Client: The target is a PH domain-containing protein from Erwiniaceae.

Target sequence: MRKRIPVSSVPDEENESEWISLIQRIIPKIETELTGSLLWYSQNAQYVPGSVKIISVEQTEPSGYKMTYSFCWNVFNACLDIDADETTIQSVNFESRPDALIFDFIDTERAAAADEL

Starting minibinder sequence: SREARRRRIFEEMERVMDRARRELRRQYRAAVAANGYDPVVTHALYRAAYRLEVRTLQAIFQAFHPLLQ

Computed backbone of the complex, before any changes:
């Protein structure tokens, strides 16, 4: 799934710290998509709000980038006495445009949950 | 095309996940039967099987994730 996020301007291609600062401000708009992989694990897997951390932003081609990030999640099921904290590292590709970033997220429409026993 | 390739890889991941889920649940049912359907043992086995399934599906997703990029 491709998602377009408007931006005022984009940093120089070489300036990783400015890329991280820009995307840090965008995180609230894409947090759901960044953590969508949890739907493949369990419907009881819950993202820990605000836990997305940007590890790196590297250029892979002209106007093309790969962001590596981490986030925390928890599996909670009181009936089974399960309360397990996890941290996951993932990556996402995005493209820069003069007025937008276009993220290429993994499709989650057909996710199957572990708690369908 | 790139879209067609990505769709095929996604479908293969789904098949691998479905097979793993079926096998883990079969093992759970066999373990419950082997223990005589004791309610305490059954609860402990279900808890363990649930956690193993979550970790297994995560591992499968992480193995396929680079191919889906």
């Amino acid at each position: 799934m491709r998602k377009r996020i408007p931006v005022s301007s984009v940093p120089d291609e070489e300036n990783e710290s400015e890329w991280i600062s820009l995307i840090q401000r965008i995180i609230p708009k894409i947090e759901t998509e960044l953590t969508g992989s949890l739907l493949w694990y369990s419907q009881n897997a819950q993202y820990v709000p605000g836990s997305v951390k940007i590890i790196s932003v590297e250029q892979t081609e002209p106007s093309g980038y790969k962001m590596t990030y981490s986030f925390c999640w928890n599996v909670f099921n009181a009936c089974l006495d399960i309360d397990a904290d996890e941290t996951t590292i993932q990556s996402v590709n995005f493209e820069s445009r003069p007025d937008a970033l276009i993220f290429d997220f993994i499709d989650t429409e057909r996710a199957a949950a572990a708690d369908e026993l | 095309s790139r879209e067609a390739r990505r769709r095929r890889i996604f479908e293969e991941m789904e098949r691998v996940m479905d097979r793993a889920r079926r096998e883990l649940r079969r093992q759970y049912r066999a373990a419950v039967a082997a223990n005589g359907y004791d309610p305490v043992v059954t609860h402990a086995l279900y808890r363990a099987a649930y956690r193993l399934e979550v970790r297994t599906l995560q591992a499968i997703f992480q193995a396929f994730h680079p191919l889906l990029q």

Consultant: Every structure and outcome discussed here is a model's prediction, not an experimental measurement.

Client: What does F61Y do to the starting binder?

Consultant: Computed binding stays about level, so the start remains the incumbent, the best design so far. Binder F61 rests against target S37, W40, Y41 and I106. Tyrosine keeps the first three and loses I106. Salt bridges appear elsewhere, from binder R2 and R55 to target D104 and E86 respectively, without a net benefit.

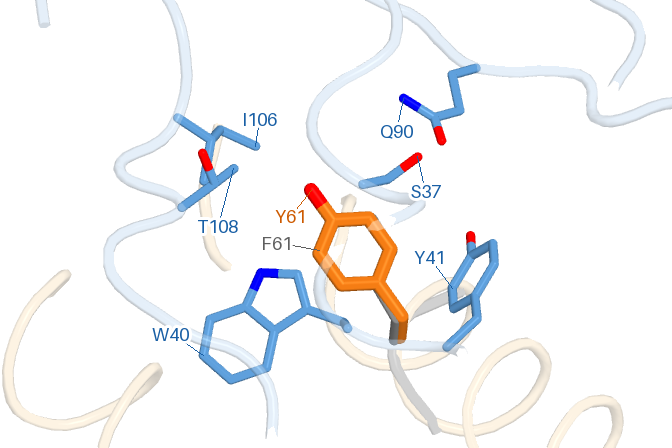
F61Y is shown near target S37, W40, Y41 and I106, with the old side chain gray, the new one orange and target residues blue. Throughout, dashed lines are the polar contacts of just the one model drawn; the text goes by what most predictions agree on, which may be fewer bonds.

Client: What about E53D, in the binder's second helix?

Consultant: It is disfavored by the calculation. Binder E53 only grazes target A114 and L117. The aspartate candidate has no reliable placement on the target, so its contacts cannot explain the decline.

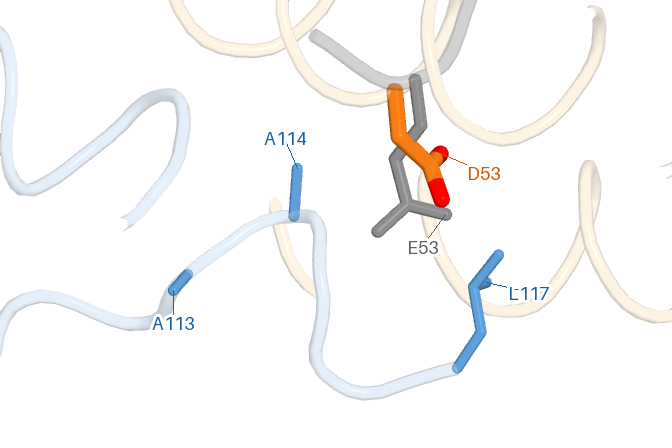
E53D is overlaid on the earlier design's pose, beside target A113, A114 and L117.

Client: And E53L at the same position?

Consultant: Computed binding goes up, and this candidate becomes the incumbent. Leucine settles against target L117, which glutamate hardly reaches. Binder R25 also gains a hydrogen bond to that residue's backbone, while binder Y50 loses target V75. A nonpolar side chain plausibly suits the target's terminal leucine better than either acid does.

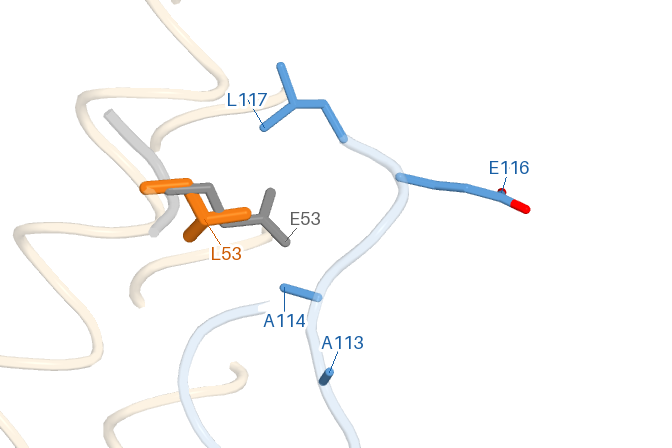
E53L appears with target A114, E116 and L117.

Client: With L53 in place, how does R47Y fare?

Consultant: This candidate is predicted to bind more weakly. Binder R47, in the second helix, hydrogen-bonds to the backbone of target L80 and D81 and leans on I82. Tyrosine retains only the I82 contact. Losing both bonds may be the cost, although several other contacts shift too, including those of binder H43.

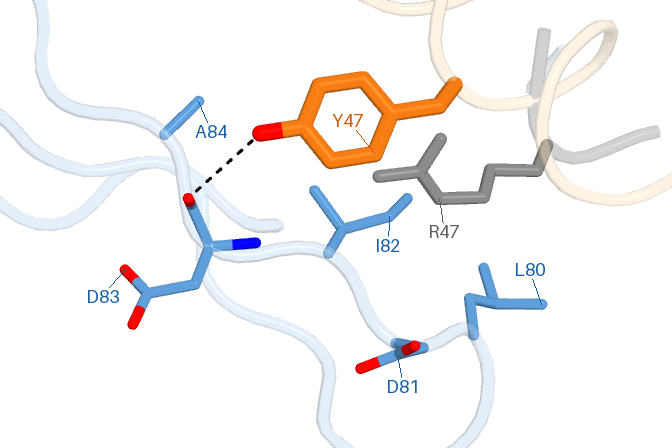
R47Y is drawn beside target L80, D81 and I82.

Client: What happens with E14W, in the first helix?

Consultant: The predicted effect is negative. Binder E14 touches target W40 and forms a salt bridge with R110. Tryptophan touches both, plus target A111, but cannot pair charges. Among other shifts, binder M17 loses its contact with target W40, which suggests that the large ring disturbs its neighbors.

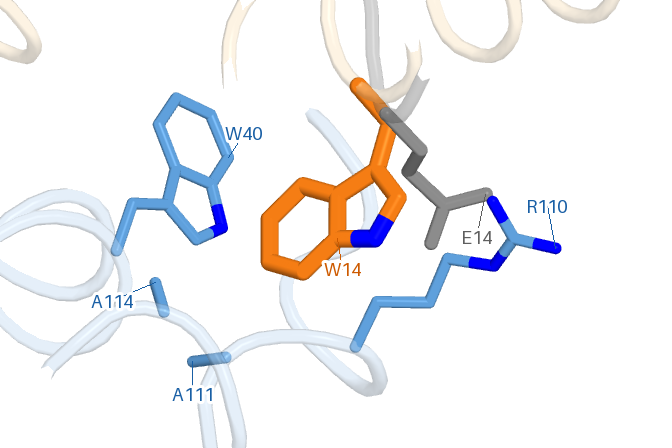
E14W is shown with target W40, R110 and A111.

Client: How does R47V compare with the incumbent?

Consultant: Computed binding goes down sharply, and the candidate cannot be placed with confidence. Valine's short side chain cannot replace arginine's hydrogen bonds to the backbone of target L80 and D81. It may also fall short of target I82, which tyrosine still reaches, but that is an inference.

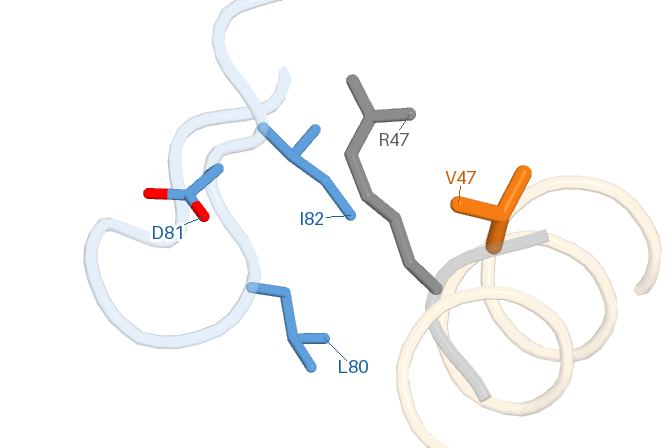
R47V is laid onto the earlier design's pose, near target L80, D81 and I82.

Client: What does Y28L do?

Consultant: It is favored by the calculation and joins E53L in the incumbent. Both side chains at this first-helix position contact target L117, and leucine may simply fit it more neatly. Binder R25 gains a hydrogen bond to the backbone of target E116, and binder H43 gains one to target D81. There are losses too, including the salt bridge from binder E14 to target R110.

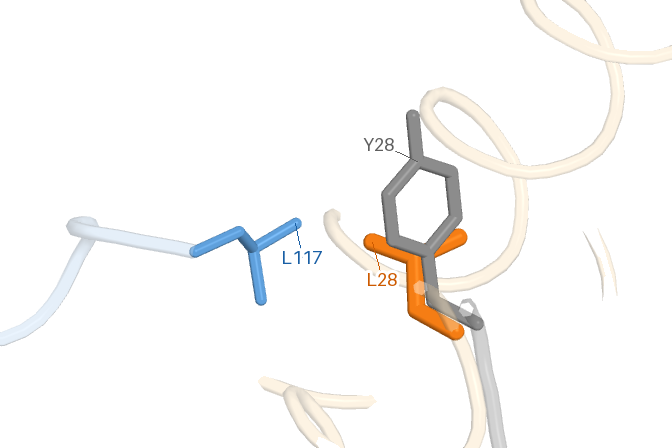
Y28L is pictured next to target L117.

Client: And H43L, in the second helix?

Consultant: That edit is expected to hurt badly. Binder H43 lies against target L80 and D81, hydrogen-bonding to D81 and to the backbone of C79. The leucine candidate has no dependable pose to inspect. Its side chain can form neither bond, so the likely lesson is that this spot needs polar recognition as well as packing.

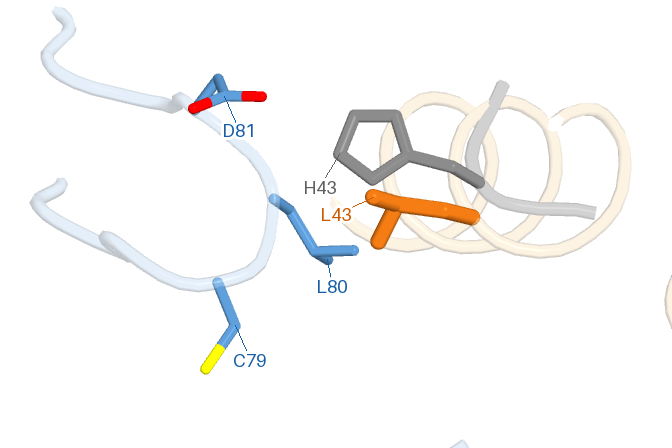
H43L is superimposed on the earlier design's pose, with target C79, L80 and D81.

Client: What comes of L53Y?

Consultant: Computed binding goes down, so L53 stays. Tyrosine keeps leucine's contact with target L117, adds D115 and hydrogen-bonds to the backbone of A114. However, binder L28 loses its hold on target L117. The ring may disrupt the fit of the two binder leucines around that residue, outweighing its own added contacts.

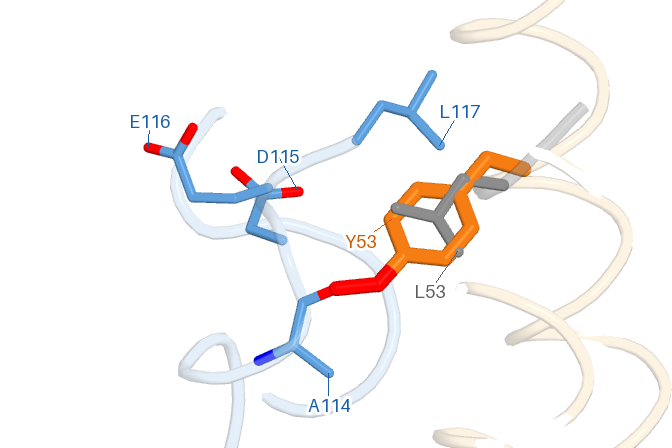
L53Y is displayed among target A114, D115 and L117.

Client: How about M17R, in the first helix?

Consultant: The calculation disfavors it. Binder M17 lies on target W40, and arginine keeps that contact while reaching A114. Binder Q58 meanwhile trades its hydrogen bond to target T88 for contact with W73. The contacts give no clear cause, though a positive charge near target R110 could be unwelcome.

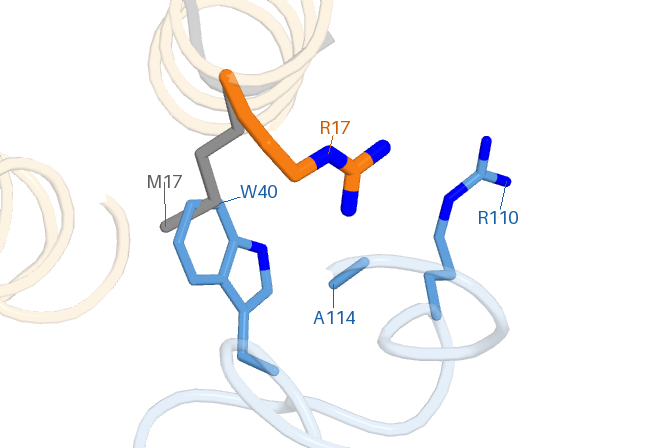
M17R is seen with target W40, R110 and A114.

Client: What is the result for L28W?

Consultant: The candidate is predicted to bind more weakly. Leucine sits against target L117, whereas tryptophan finds no lasting contact with the target. Binder H43 also loses its hydrogen bond to target D81. Since leucine outranks both tyrosine and tryptophan here, the site appears to prefer a compact aliphatic group to a ring.

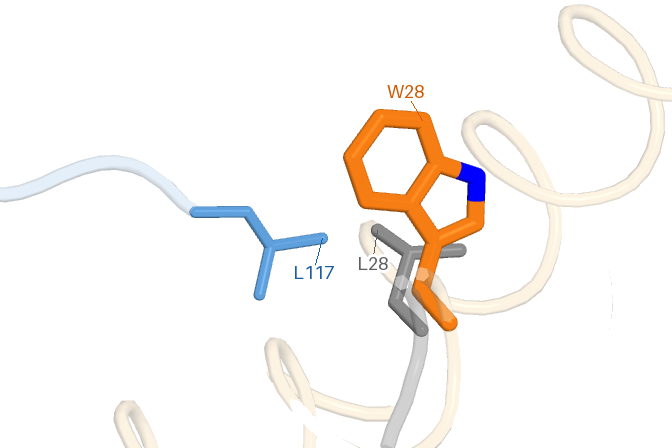
L28W is drawn alongside target L117.

Client: And R21K?

Consultant: The predicted effect is neutral, and the incumbent stands. Binder R21, in the first helix, touches target A114 and hydrogen-bonds to its backbone. Lysine merely brushes target A113, A114 and D115. That particular bond seems dispensable, at least when the positive charge is preserved.

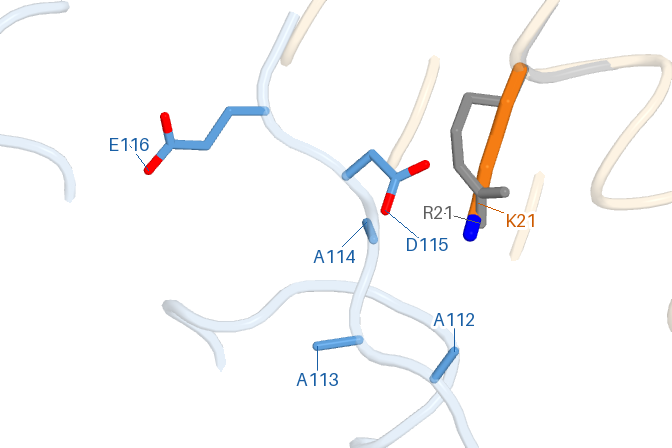
R21K appears near target A113, A114 and D115.

Client: Where does R6Q leave things?

Consultant: Computed binding is essentially unchanged, so the edit is not carried forward. Binder R6, early in the first helix, forms a salt bridge with target D104, while glutamine has no consistent partner. Exposed salt bridges often contribute little because water competes for both charges, which may apply here. Binder F10 also picks up target R110.

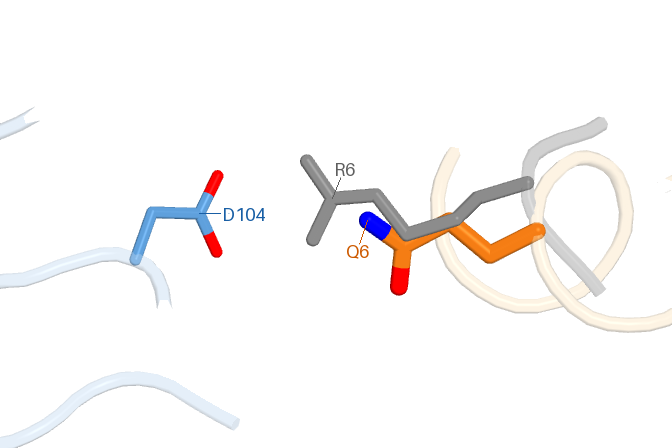
R6Q is shown beside target D104.

Client: What about L57N, in the second helix?

Consultant: This candidate is predicted to bind more tightly and becomes the incumbent, keeping L28 and L53. Leucine only rests against target Y41. Asparagine preserves that contact and adds a hydrogen bond to the same residue's backbone, a plausible source of the gain. Among other changes, binder Q62 gains a bond to target Y41 and binder R21 one to the backbone of target E116, while binder H65 loses its bond to the backbone of target S91.

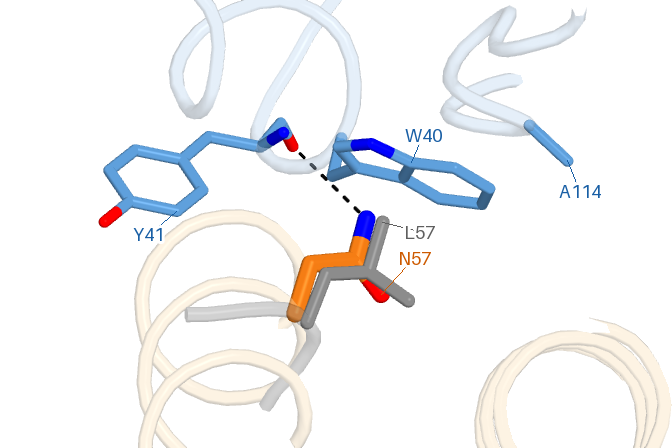
L57N is pictured with target W40, Y41 and A114.

Client: How does the neighboring edit Q58H do?

Consultant: It is expected neither to help nor to hurt, so Q58 stays. Both side chains touch target Y41 and hydrogen-bond to T88. Histidine adds packing against target W73 and T88, while binder Q62 switches its bond from target Y41 to the backbone of I89. The two polar residues seem to do much the same job.

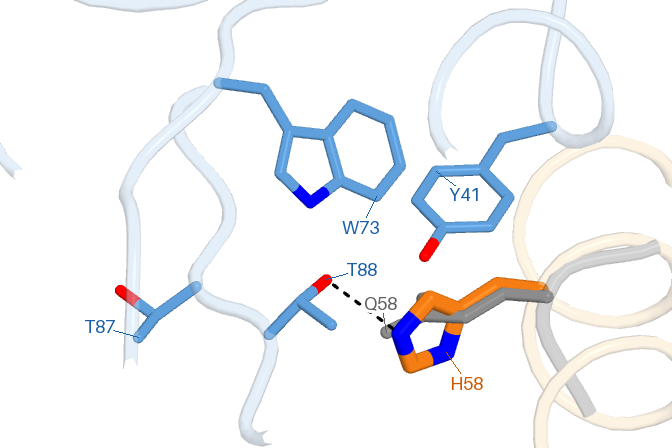
Q58H is displayed with target Y41, W73 and T88.

Client: What does M17Q give?

Consultant: Computed binding holds steady, and the incumbent keeps M17. Methionine's packing against target W40 gives way to a hydrogen bond from glutamine to that residue's backbone. Taken with M17R, this suggests that the position accepts a flexible, uncharged side chain more readily than a longer, positive one.

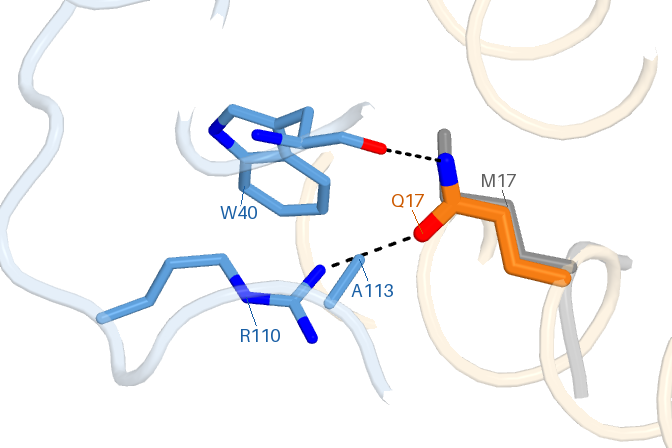
M17Q is seen near target W40, R110 and A113.

Client: What happens when R47Y is made on the present incumbent?

Consultant: This time the calculation has no real preference, and R47 is retained. Here arginine touches target L80 and I82 and hydrogen-bonds only to the backbone of D81. Tyrosine lies against target D81 and I82, and binder H43 gains a bond to the backbone of target L80. Arginine may have less to lose than in the earlier background, so an edit's effect can depend on the surrounding design.

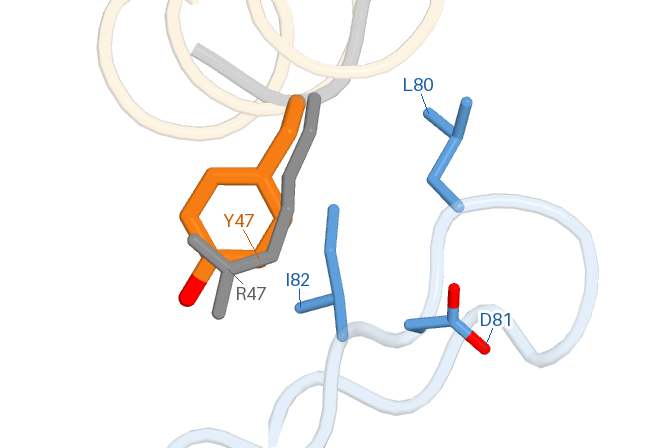
R47Y is shown against target L80, D81 and I82.

Client: And R2V, near the binder's amino terminus?

Consultant: The predicted effect is negligible, leaving the incumbent as it is. Binder R2 only skims target D104, and valine makes no persistent contact. The position appears too peripheral for this swap to matter.

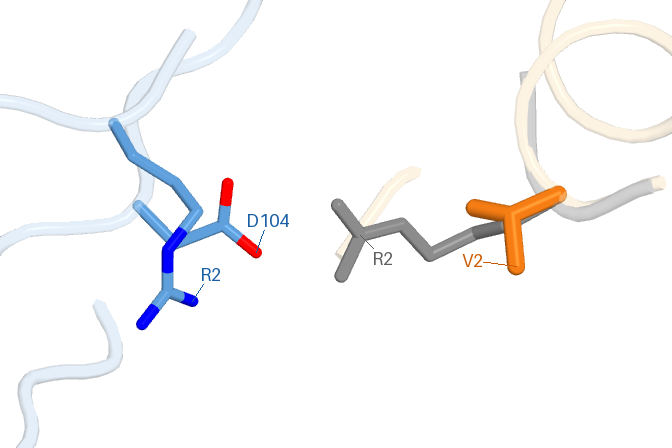
Binder edit R2V is drawn with the target's own R2 and D104.

Client: How does Q62R turn out?

Consultant: It is expected to hurt, and Q62 stays. This second-helix glutamine hydrogen-bonds to target Y41, whereas arginine has no stable contact with the target. The shorter, neutral amide probably matches the position of that tyrosine better.

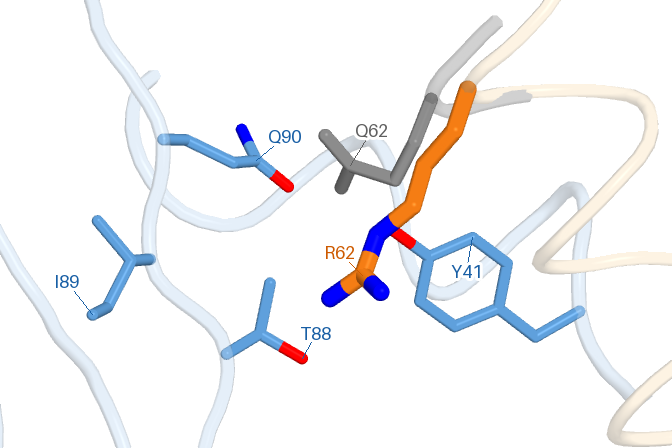
Q62R appears beside target Y41, T88, I89 and Q90.

Client: Which design comes out best overall?

Consultant: The incumbent carrying Y28L, E53L and L57N is predicted to bind far more tightly than the start, and its interface is modelled with confidence.

Its sequence is: SREARRRRIFEEMERVMDRARRELRRQLRAAVAANGYDPVVTHALYRAAYRLLVRTNQAIFQAFHPLLQ

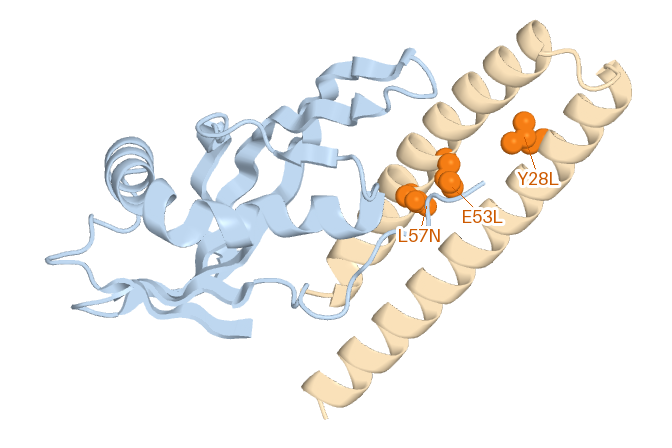
The whole final complex is shown with the target pale blue, the binder pale orange and the side chains that differ from the start as orange spheres.

Client: So what does this target want from a binder?

Consultant: The predictions favor compact nonpolar side chains around target L117, with leucine the best of those tried at binder positions 28 and 53. Around target Y41 and T88 they favor neutral hydrogen-bonding groups: asparagine at binder position 57, glutamine at 62, and glutamine or histidine at 58. Along target C79 to I82, they favor keeping binder H43 and R47, with tyrosine matching that arginine in only one background.

In the modelled interface, binder F10, M13, E14, M17 and F61 surround target W40, and binder Y50 hydrogen-bonds to target S42, N44 and D115, although no edit tests F10, M13 or Y50. Binder positions 2, 6 and 21 tolerate the swaps tried.

The calculations argue against large rings at binder positions 14, 28 and 53, an acid at 53, and arginine at 17 or 62. The heaviest predicted penalties come from leucine at 43 and valine at 47, both of which remove side chains that hydrogen-bond to the target.